User: The target is a TusA family sulfurtransferase from the TACK group: MDIEKLDVRGKMCPLPVAFTKRKLDAMASGQLLEVTGEGELEFDNVQRWVKNQGHEVVEASRSGGEFKVLVKKR

The starting design is an antibody Fv: VH: EVQLVESGGGLVQPGGSLRLSCATSGYTLTNTYMHWMRQAPGKGLEWVAGIIAEDGRTSYADSVKGRFTISVDKSKNTLYLQMNSLRAEDTAVYYCAREDWDFDNDPFTIKVVWGQGTLVTVSS VL: DIQMTQSPSSLSASVGDRVTITCRASQDIGFLLNWYQQKPGKAPKLLIYYADTLESGVPSRFSGSGSGTDYTLTISSLQPEDFATYYCQQVDEPPYTFGAGTKVEIK

Co-folded model of the target and the binder:
């Protein structure tokens, strides 16, 4: 199963959330998106926004200042 | 409605210091990026510095790194620019700007409001 | 630092003309480009953000397009109140650099 990927490293608020929305809007229900980014605030904001929109956060992790959030589009 | 009022501009000698203030009204400083821009007389716009109000991360133009410090006091809704080691080329109108984004509705919706500017003149 | 090359530096046009202003970034900035209008003695006003999204209250005669390195601001029918200097700004990464500006004058 192909996982769509979005790299928002180096982008600061609001761009990680904005790009996540843009990517998800182009995807079909049930598809997976892996968001890779940086920053604690950006990590929290992506997860919060995704959940508020009814998508599923399948996995979320941080390592070495980077984060990954795996999102299943509703 | 967001309003921005700059103050603290004036005449200063090279090597001197000045602190600019930018009082902002309206919303609390969540989901907000604050900026200083400047415009030398008869010249174009230059971005100077930025701060993410919520976590305090800063960034600076190369021309001002090590000399200028951006900061925010969230309790007073006030942005500051501490300018040290001023040079003639720092002469400009300094604008503050507030960039707000709307995570509750559409993260692509942003609003940017500028102040009217405060003049800094660095001259012997 | 990302350099923004804006052209032309100035232009003269008549009321009703279509006006086109371009910006080129020294690297791919996606669509992360804003357009500002500045009238003499006033602070800049945001017209368009993220290449093509009109700011609230901006007349529909203004439009933006582009992606990657090349961006365009269009005024479909120039009005007398559109006398101004226009600036692009990349908002991809700091320092958030501006173009040098385009002064629009009416003949």
């Amino acid at each position: 199963m192909d996982i769509e990927k979005l790299d928002v490293r180096g982008k600061m608020c609001p761009l990680p959330v904005a790009f996540t929305k843009r990517k998800l809007d182009a995807m079909a229900s049930g598809q997976l998106l892996e968001v890779t980014g940086e920053g604690e605030l950006e990590f929290d904001n992506v997860q919060r926004w995704v959940k508020n929109q009814g998508h599923e956060v399948v996995e979320a992790s941080r390592s070495g200042g980077e984060f990954k959030v795996l999102v299943k589009k509703r | 409605e967001v309003q921005l009022v700059e103050s603290g501009g004036g005449l200063v000698q090279p090597g001197g210091s000045l602190r600019l203030s930018c009082a902002t009204s309206g919303y609390t400083l969540t989901n907000t990026y604050m900026h200083w821009m400047r415009q030398a007389p008869g010249k174009g716009l230059e971005w100077v510095a930025g701060i993410i109000a919520e976590d305090g991360r800063t960034s600076y133009a190369d021309s001002v790194k090590g000399r200028f410090t951006i900061s925010v006091d969230k309790s007073k809704n006030t942005l500051y620019l501490q300018m040290n080691s001023l040079r003639a080329e720092d002469t400009a109108v300094y604008y503050c700007a507030r960039e707000d984004w709307d995570f509750d509705n559409d993260p692509f919706t942003i609003k940017v409001v500028w102040g009217q500017g405060t003049l800094v003149t660095v001259s012997s | 630092d990302i350099q923004m090359t804006q052209s032309p530096s100035s232009l003269s046009a008549s009321v009703g003309d279509r006006v086109t202003i371009t910006c080129r970034a020294s690297q791919d900035i996606g669509f992360l480009l804003n357009w500002y209008q500045q009238k003499p003695g006033k602070a800049p006003k945001l017209l368009i953000y993220y290449a093509d999204t009109l700011e609230s209250g901006v007349p529909s005669r203004f439009s933006g397009s582009g992606s990657g390195t090349d961006y365009t601001l269009t005024i479909s029918s120039l009005q007398p109140e559109d006398f101004a200097t226009y600036y692009c700004q990349q908002v991809d990464e700091p320092p958030y650099t501006f173009g040098a500006g385009t002064k629009v004058e009416i003949k």

How does it sit?

Reply: VH CDR-H3 lies across the target's C13 and P14 loop residues and the helical surface around V17, A18, N45 and W49. VH Y33 and I52 pack on target M12, while VL F31, L32 and Y50 cover the L15, F19 and R22 patch. Salt bridges join VH R57 to target E42 and VL D92 to target K11.

Numbering is sequential along each chain, and residues without VH or VL belong to the target. All structures and binding changes here are computed, not measured.

User: In which direction does VH I110K with VL Y50F and Y96K push binding?

Reply: Downward, by prediction. VH I110 and VL Y96 graze P14 and M12, whereas neither lysine finds a steady partner. VL F50 keeps L15 and adds A18. Placing charges beside nonpolar residues may be the cost, though no mutation is isolated.

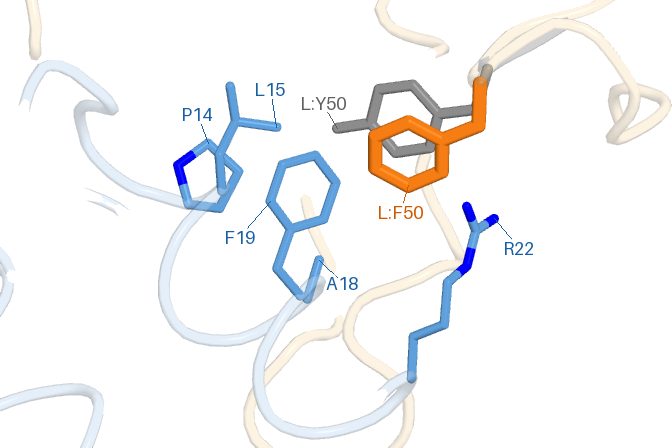
VL Y50F near L15 and A18, with the old side chain gray, the new one orange and target residues blue. Dashes in these pictures mark polar contacts in a single prediction; the discussion ignores those that don't recur across predictions.

User: Could VH W101L give the binder a tighter hold?

Reply: No, the predicted hold is looser. The tryptophan covers C13 and P14, but leucine reaches only P14. VH Y33 shifts from M12 to C13 and VL Y50 loses L15, so the cost may extend beyond the mutated site.

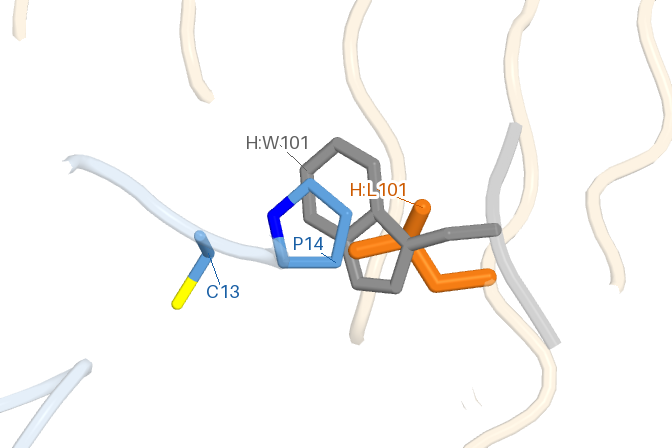
VH W101L beside C13 and P14.

User: Does the VH F103V variant bind less well than the current lead?

Reply: No, about as well in the model. Valine gives up P14 but keeps V17 and N45, and VH D104 gains a salt bridge with R48. The ring appears dispensable.

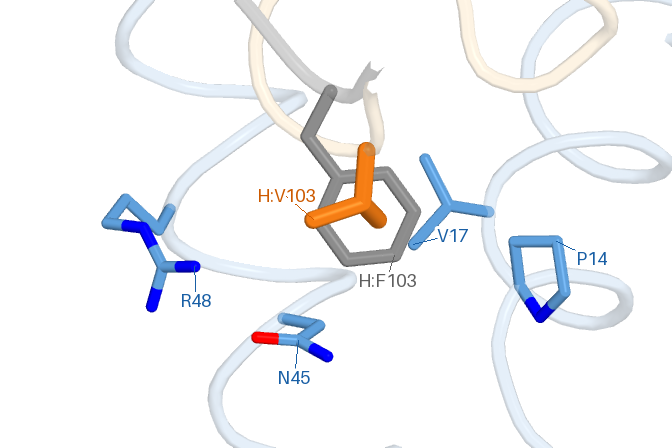
VH F103V among P14, V17, N45 and R48.

User: Which way does binding move with VH W101F plus VL F31Y and L32Y?

Reply: The prediction is downward. VH F101 retains C13 and P14. VL Y31 loses F19, while VL Y32 adds A18 and a hydrogen bond to the F19 backbone. VH P107 leaves V17, A18 and K21, perhaps because the bulkier VL residue crowds that area.

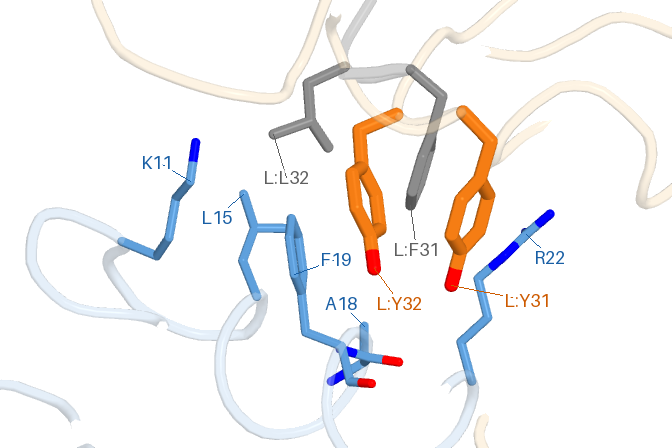
VL L32Y and F31Y near L15, A18, F19 and R22.

User: Could VH W101N tighten the hold?

Reply: No, the modelled hold stays similar. Asparagine keeps P14 and loses C13, as leucine does, but here VH F103 moves onto R48 and W49. That rearrangement may compensate, so a large ring is not essential at VH 101.

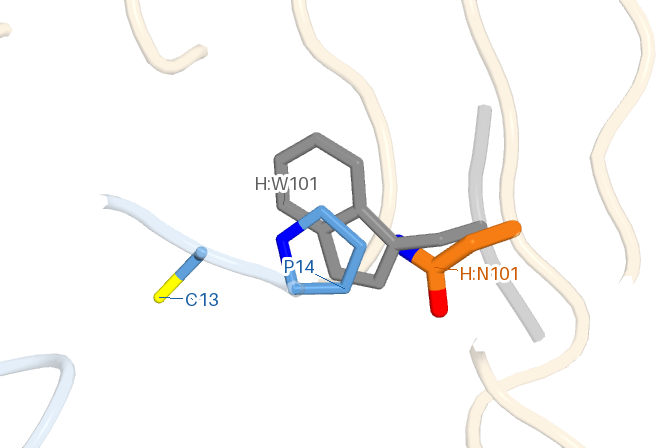
VH W101N next to C13 and P14.

User: Does combining VH R57F with VL F31Y and D92S weaken binding?

Reply: Yes, it is predicted to be far weaker. The mutations remove the charges that pair with E42 and K11, a plausible cause. However, the model cannot place this variant reliably, so its contacts are unknown.

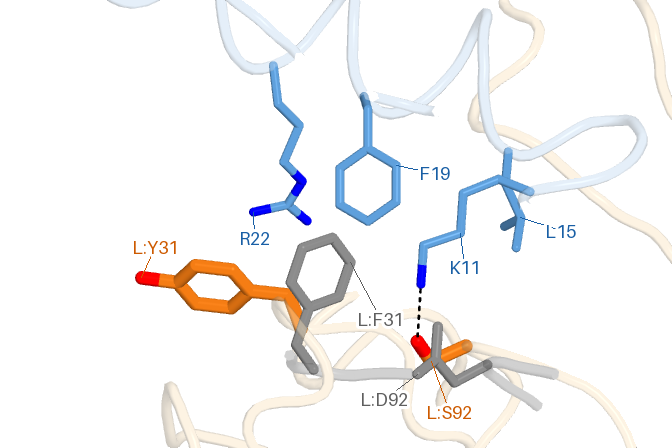
VL F31Y and D92S with K11, L15, F19 and R22.

User: Where does VH R57Y alone push binding?

Reply: Down, according to the model. Tyrosine packs on M12 but cannot replace the salt bridge with E42, suggesting that the charge pair is worth more than the added packing.

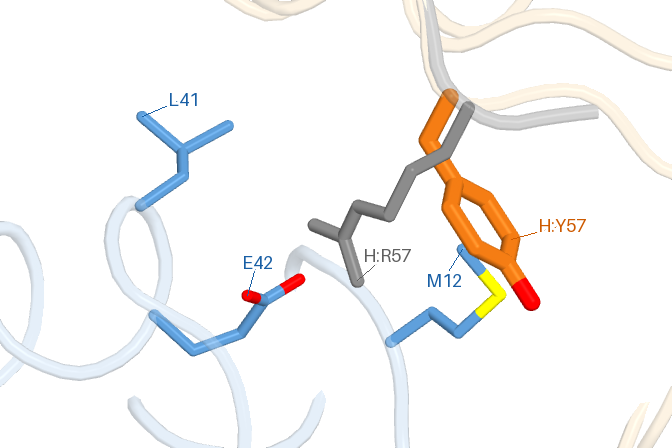
VH R57Y near M12, L41 and E42.

User: Could VH F103W and D106V with VL L32H strengthen the grip?

Reply: No, the computed grip is much the same. VH W103 keeps the old packing and adds hydrogen bonds to N45 and, through its backbone, N52. VH 106 trades a glancing contact with K21 for others with N52 and Q53, and VL H32 keeps L15 and F19. VH P107 loses V17, A18 and K21, possibly offsetting the gains.

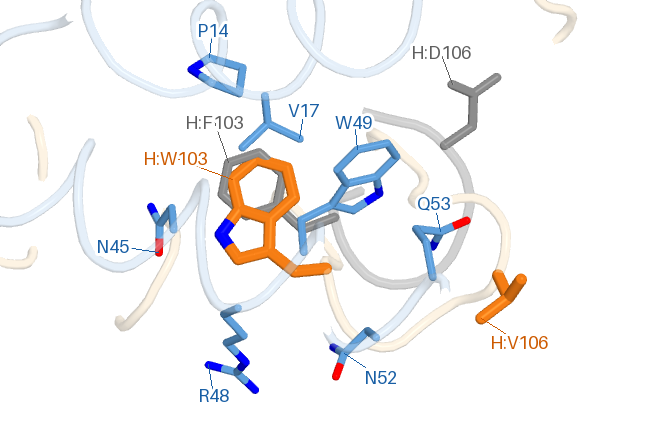
VH F103W and D106V around V17, N45, N52 and Q53.

User: Does VH F103V with VL G30F and L32V bind less well than the current lead?

Reply: No, it is predicted to bind better and becomes the current lead. VL G30 has no steady contact, whereas phenylalanine packs on K11 and F19. Both valines preserve their predecessors' packing, and VH D104 and N105 gain polar contacts with R48, N52 and W49. Since VH F103V alone changes little, the new VL ring is a plausible contributor, though it is not isolated.

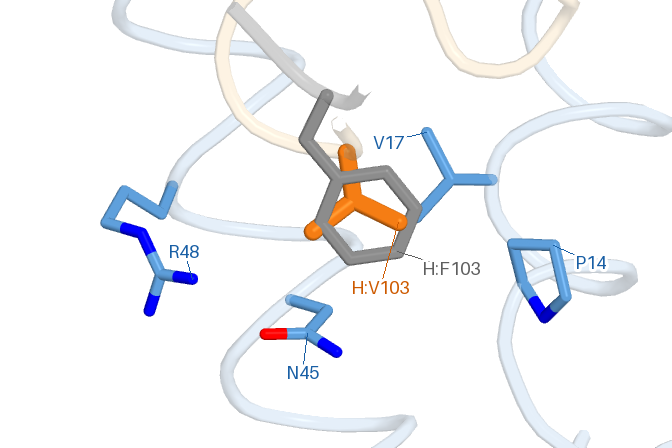
VH F103V facing P14, V17, N45 and R48.

User: In which direction do VH T28S and VL Y50F and Y96F push binding?

Reply: Upward in the prediction, making this the current lead. VH 28 stays clear of the target, VL 50 still packs on L15, and VL 96 still grazes M12, while VL F31 loses F19. The contacts do not explain the gain, though shedding hydroxyls may suit these nonpolar neighbors.

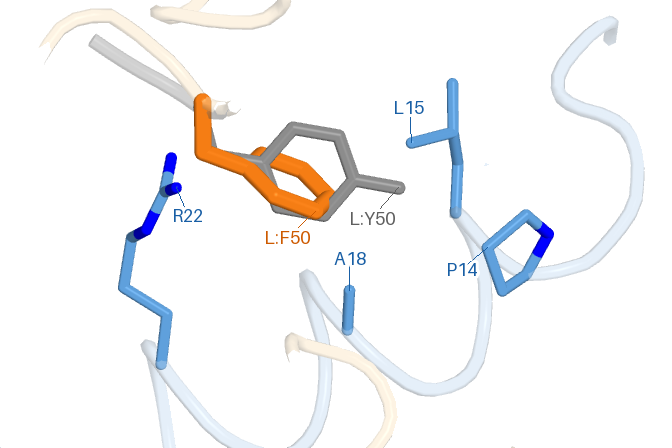
VL Y50F near P14, L15, A18 and R22.

User: Could VH Y33K with VL F30L and F50I give a tighter hold?

Reply: No, a looser one is expected. VH K33 trades M12 packing for a hydrogen bond to the C13 backbone. VL L30 keeps F19 but loses a backbone hydrogen bond to R22, and VL I50 leaves L15, only brushing R22. Smaller or charged replacements probably cover these nonpolar surfaces less well.

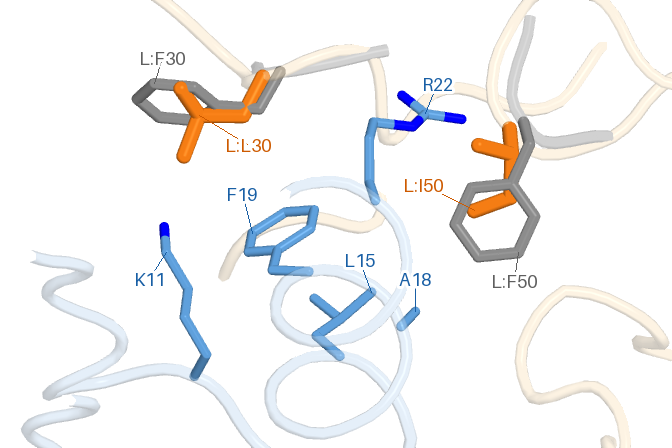
VL F30L and F50I around L15, F19 and R22.

User: Does the VH D106N variant bind less well?

Reply: No, predicted binding is about equal. Both residues only skim K21, so the negative charge seems to contribute little.

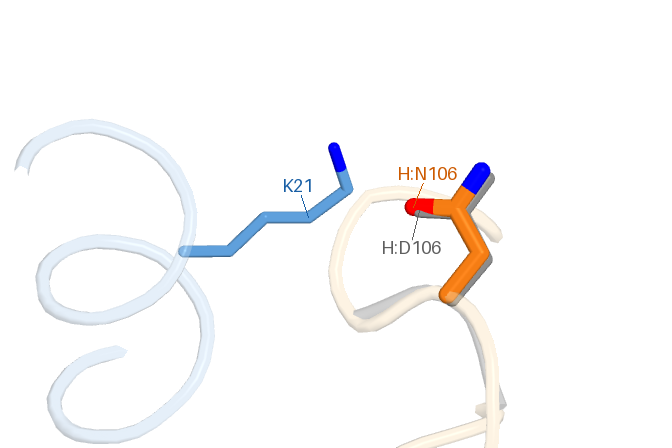
VH D106N beside K21.

User: Which way do VH E99M and VL V32S and F50W move binding?

Reply: Sharply downward in the model. VH 99 grazes P14 either way. VL W50 spreads from L15 onto A18, F19 and R22, but VL S32 nearly loses the valine's contact with L15 and F19. That loss or crowding by tryptophan could be responsible.

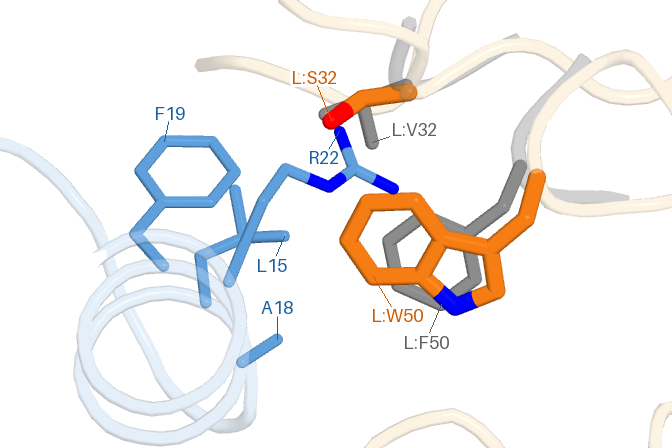
VL F50W and V32S by L15, A18, F19 and R22.

User: Could VH W101R tighten the hold?

Reply: No, the computed hold loosens. Arginine keeps C13 and P14 and adds a hydrogen bond to the C13 backbone. Partly burying a charge may cost more than that bond returns.

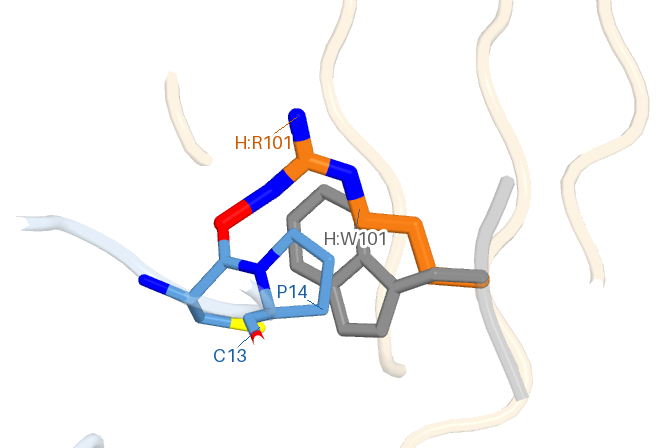
VH W101R against C13 and P14.

User: Does the VH P107H variant bind less well than the current lead?

Reply: No, it binds better in the model and becomes the current lead. Proline packs on V17, A18, K21 and W49, yet histidine has no steady contact. Instead, VH W101 gains a hydrogen bond to N45, and VH V103 gains W49 packing and a backbone hydrogen bond to N52, although VH F108 leaves K21 and R22. Removing the rigid proline probably lets the loop settle differently.

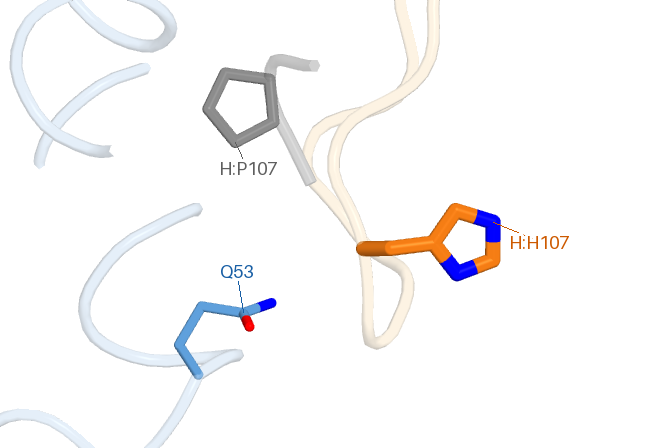
VH P107H near Q53, with the old binder laid onto the new pose.

User: In which direction do VH I52V and R57K with VL F31I push binding?

Reply: Far downward, by prediction. VH K57 keeps the E42 salt bridge and adds M12, but VH V52 only brushes M12, and VL I31 loses A18 and F19. CDR-H3 also loses its hydrogen bonds from VH 101 to N45 and VH 103 to N52. Keeping the charge apparently cannot offset these losses.

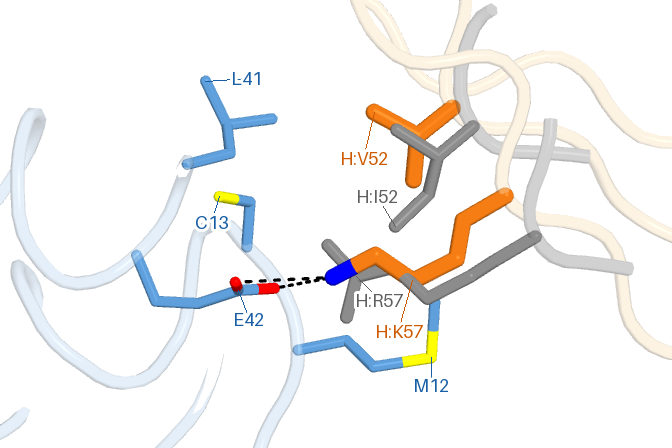
VH R57K and I52V near M12, L41 and E42.

User: Which design is best overall?

Reply: The one carrying VH T28S, F103V and P107H with VL G30F, L32V, Y50F and Y96F. It is predicted to bind far better than the start, with a confidently modelled interface: VH: EVQLVESGGGLVQPGGSLRLSCATSGYSLTNTYMHWMRQAPGKGLEWVAGIIAEDGRTSYADSVKGRFTISVDKSKNTLYLQMNSLRAEDTAVYYCAREDWDVDNDHFTIKVVWGQGTLVTVSS VL: DIQMTQSPSSLSASVGDRVTITCRASQDIFFVLNWYQQKPGKAPKLLIYFADTLESGVPSRFSGSGSGTDYTLTISSLQPEDFATYYCQQVDEPPFTFGAGTKVEIK

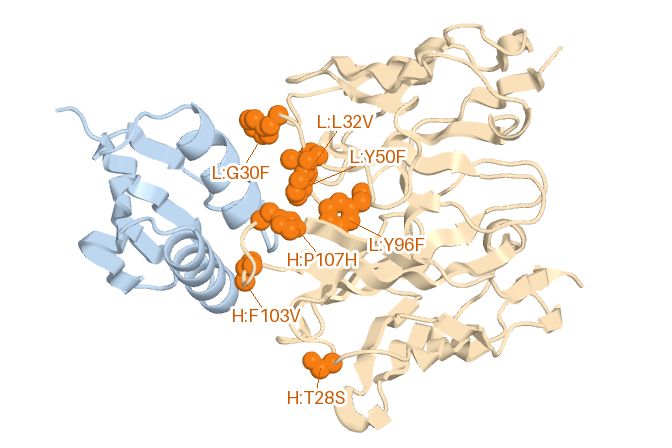
The final complex, with the target pale blue, the binder pale orange and side chains differing from the start as orange spheres.

User: What does this target want from a binder?

Reply: The predictions favor nonpolar cover over the L15, A18 and F19 patch, with phenylalanines at VL 30, 31 and 50 and a compact valine at VL 32. They favor keeping VH Y33 and I52 on M12, and VH F108 against P14, V17, A18 and W49. Around this packing sit salt bridges from VH R57 to E42, VH D104 to R48, VL D92 to K11 and VL D52 to R22.

In CDR-H3, tryptophan suits VH 101, though asparagine is tolerated in the starting design. Valine suffices at VH 103, VH 106 is permissive, and histidine is preferred to proline at VH 107.

The predictions discourage losing the E42 charge pair or putting leucine or arginine at VH 101. Less certainly, because those mutations come in groups, they disfavor lysines beside M12 and P14 and thinner packing on M12, L15 or F19.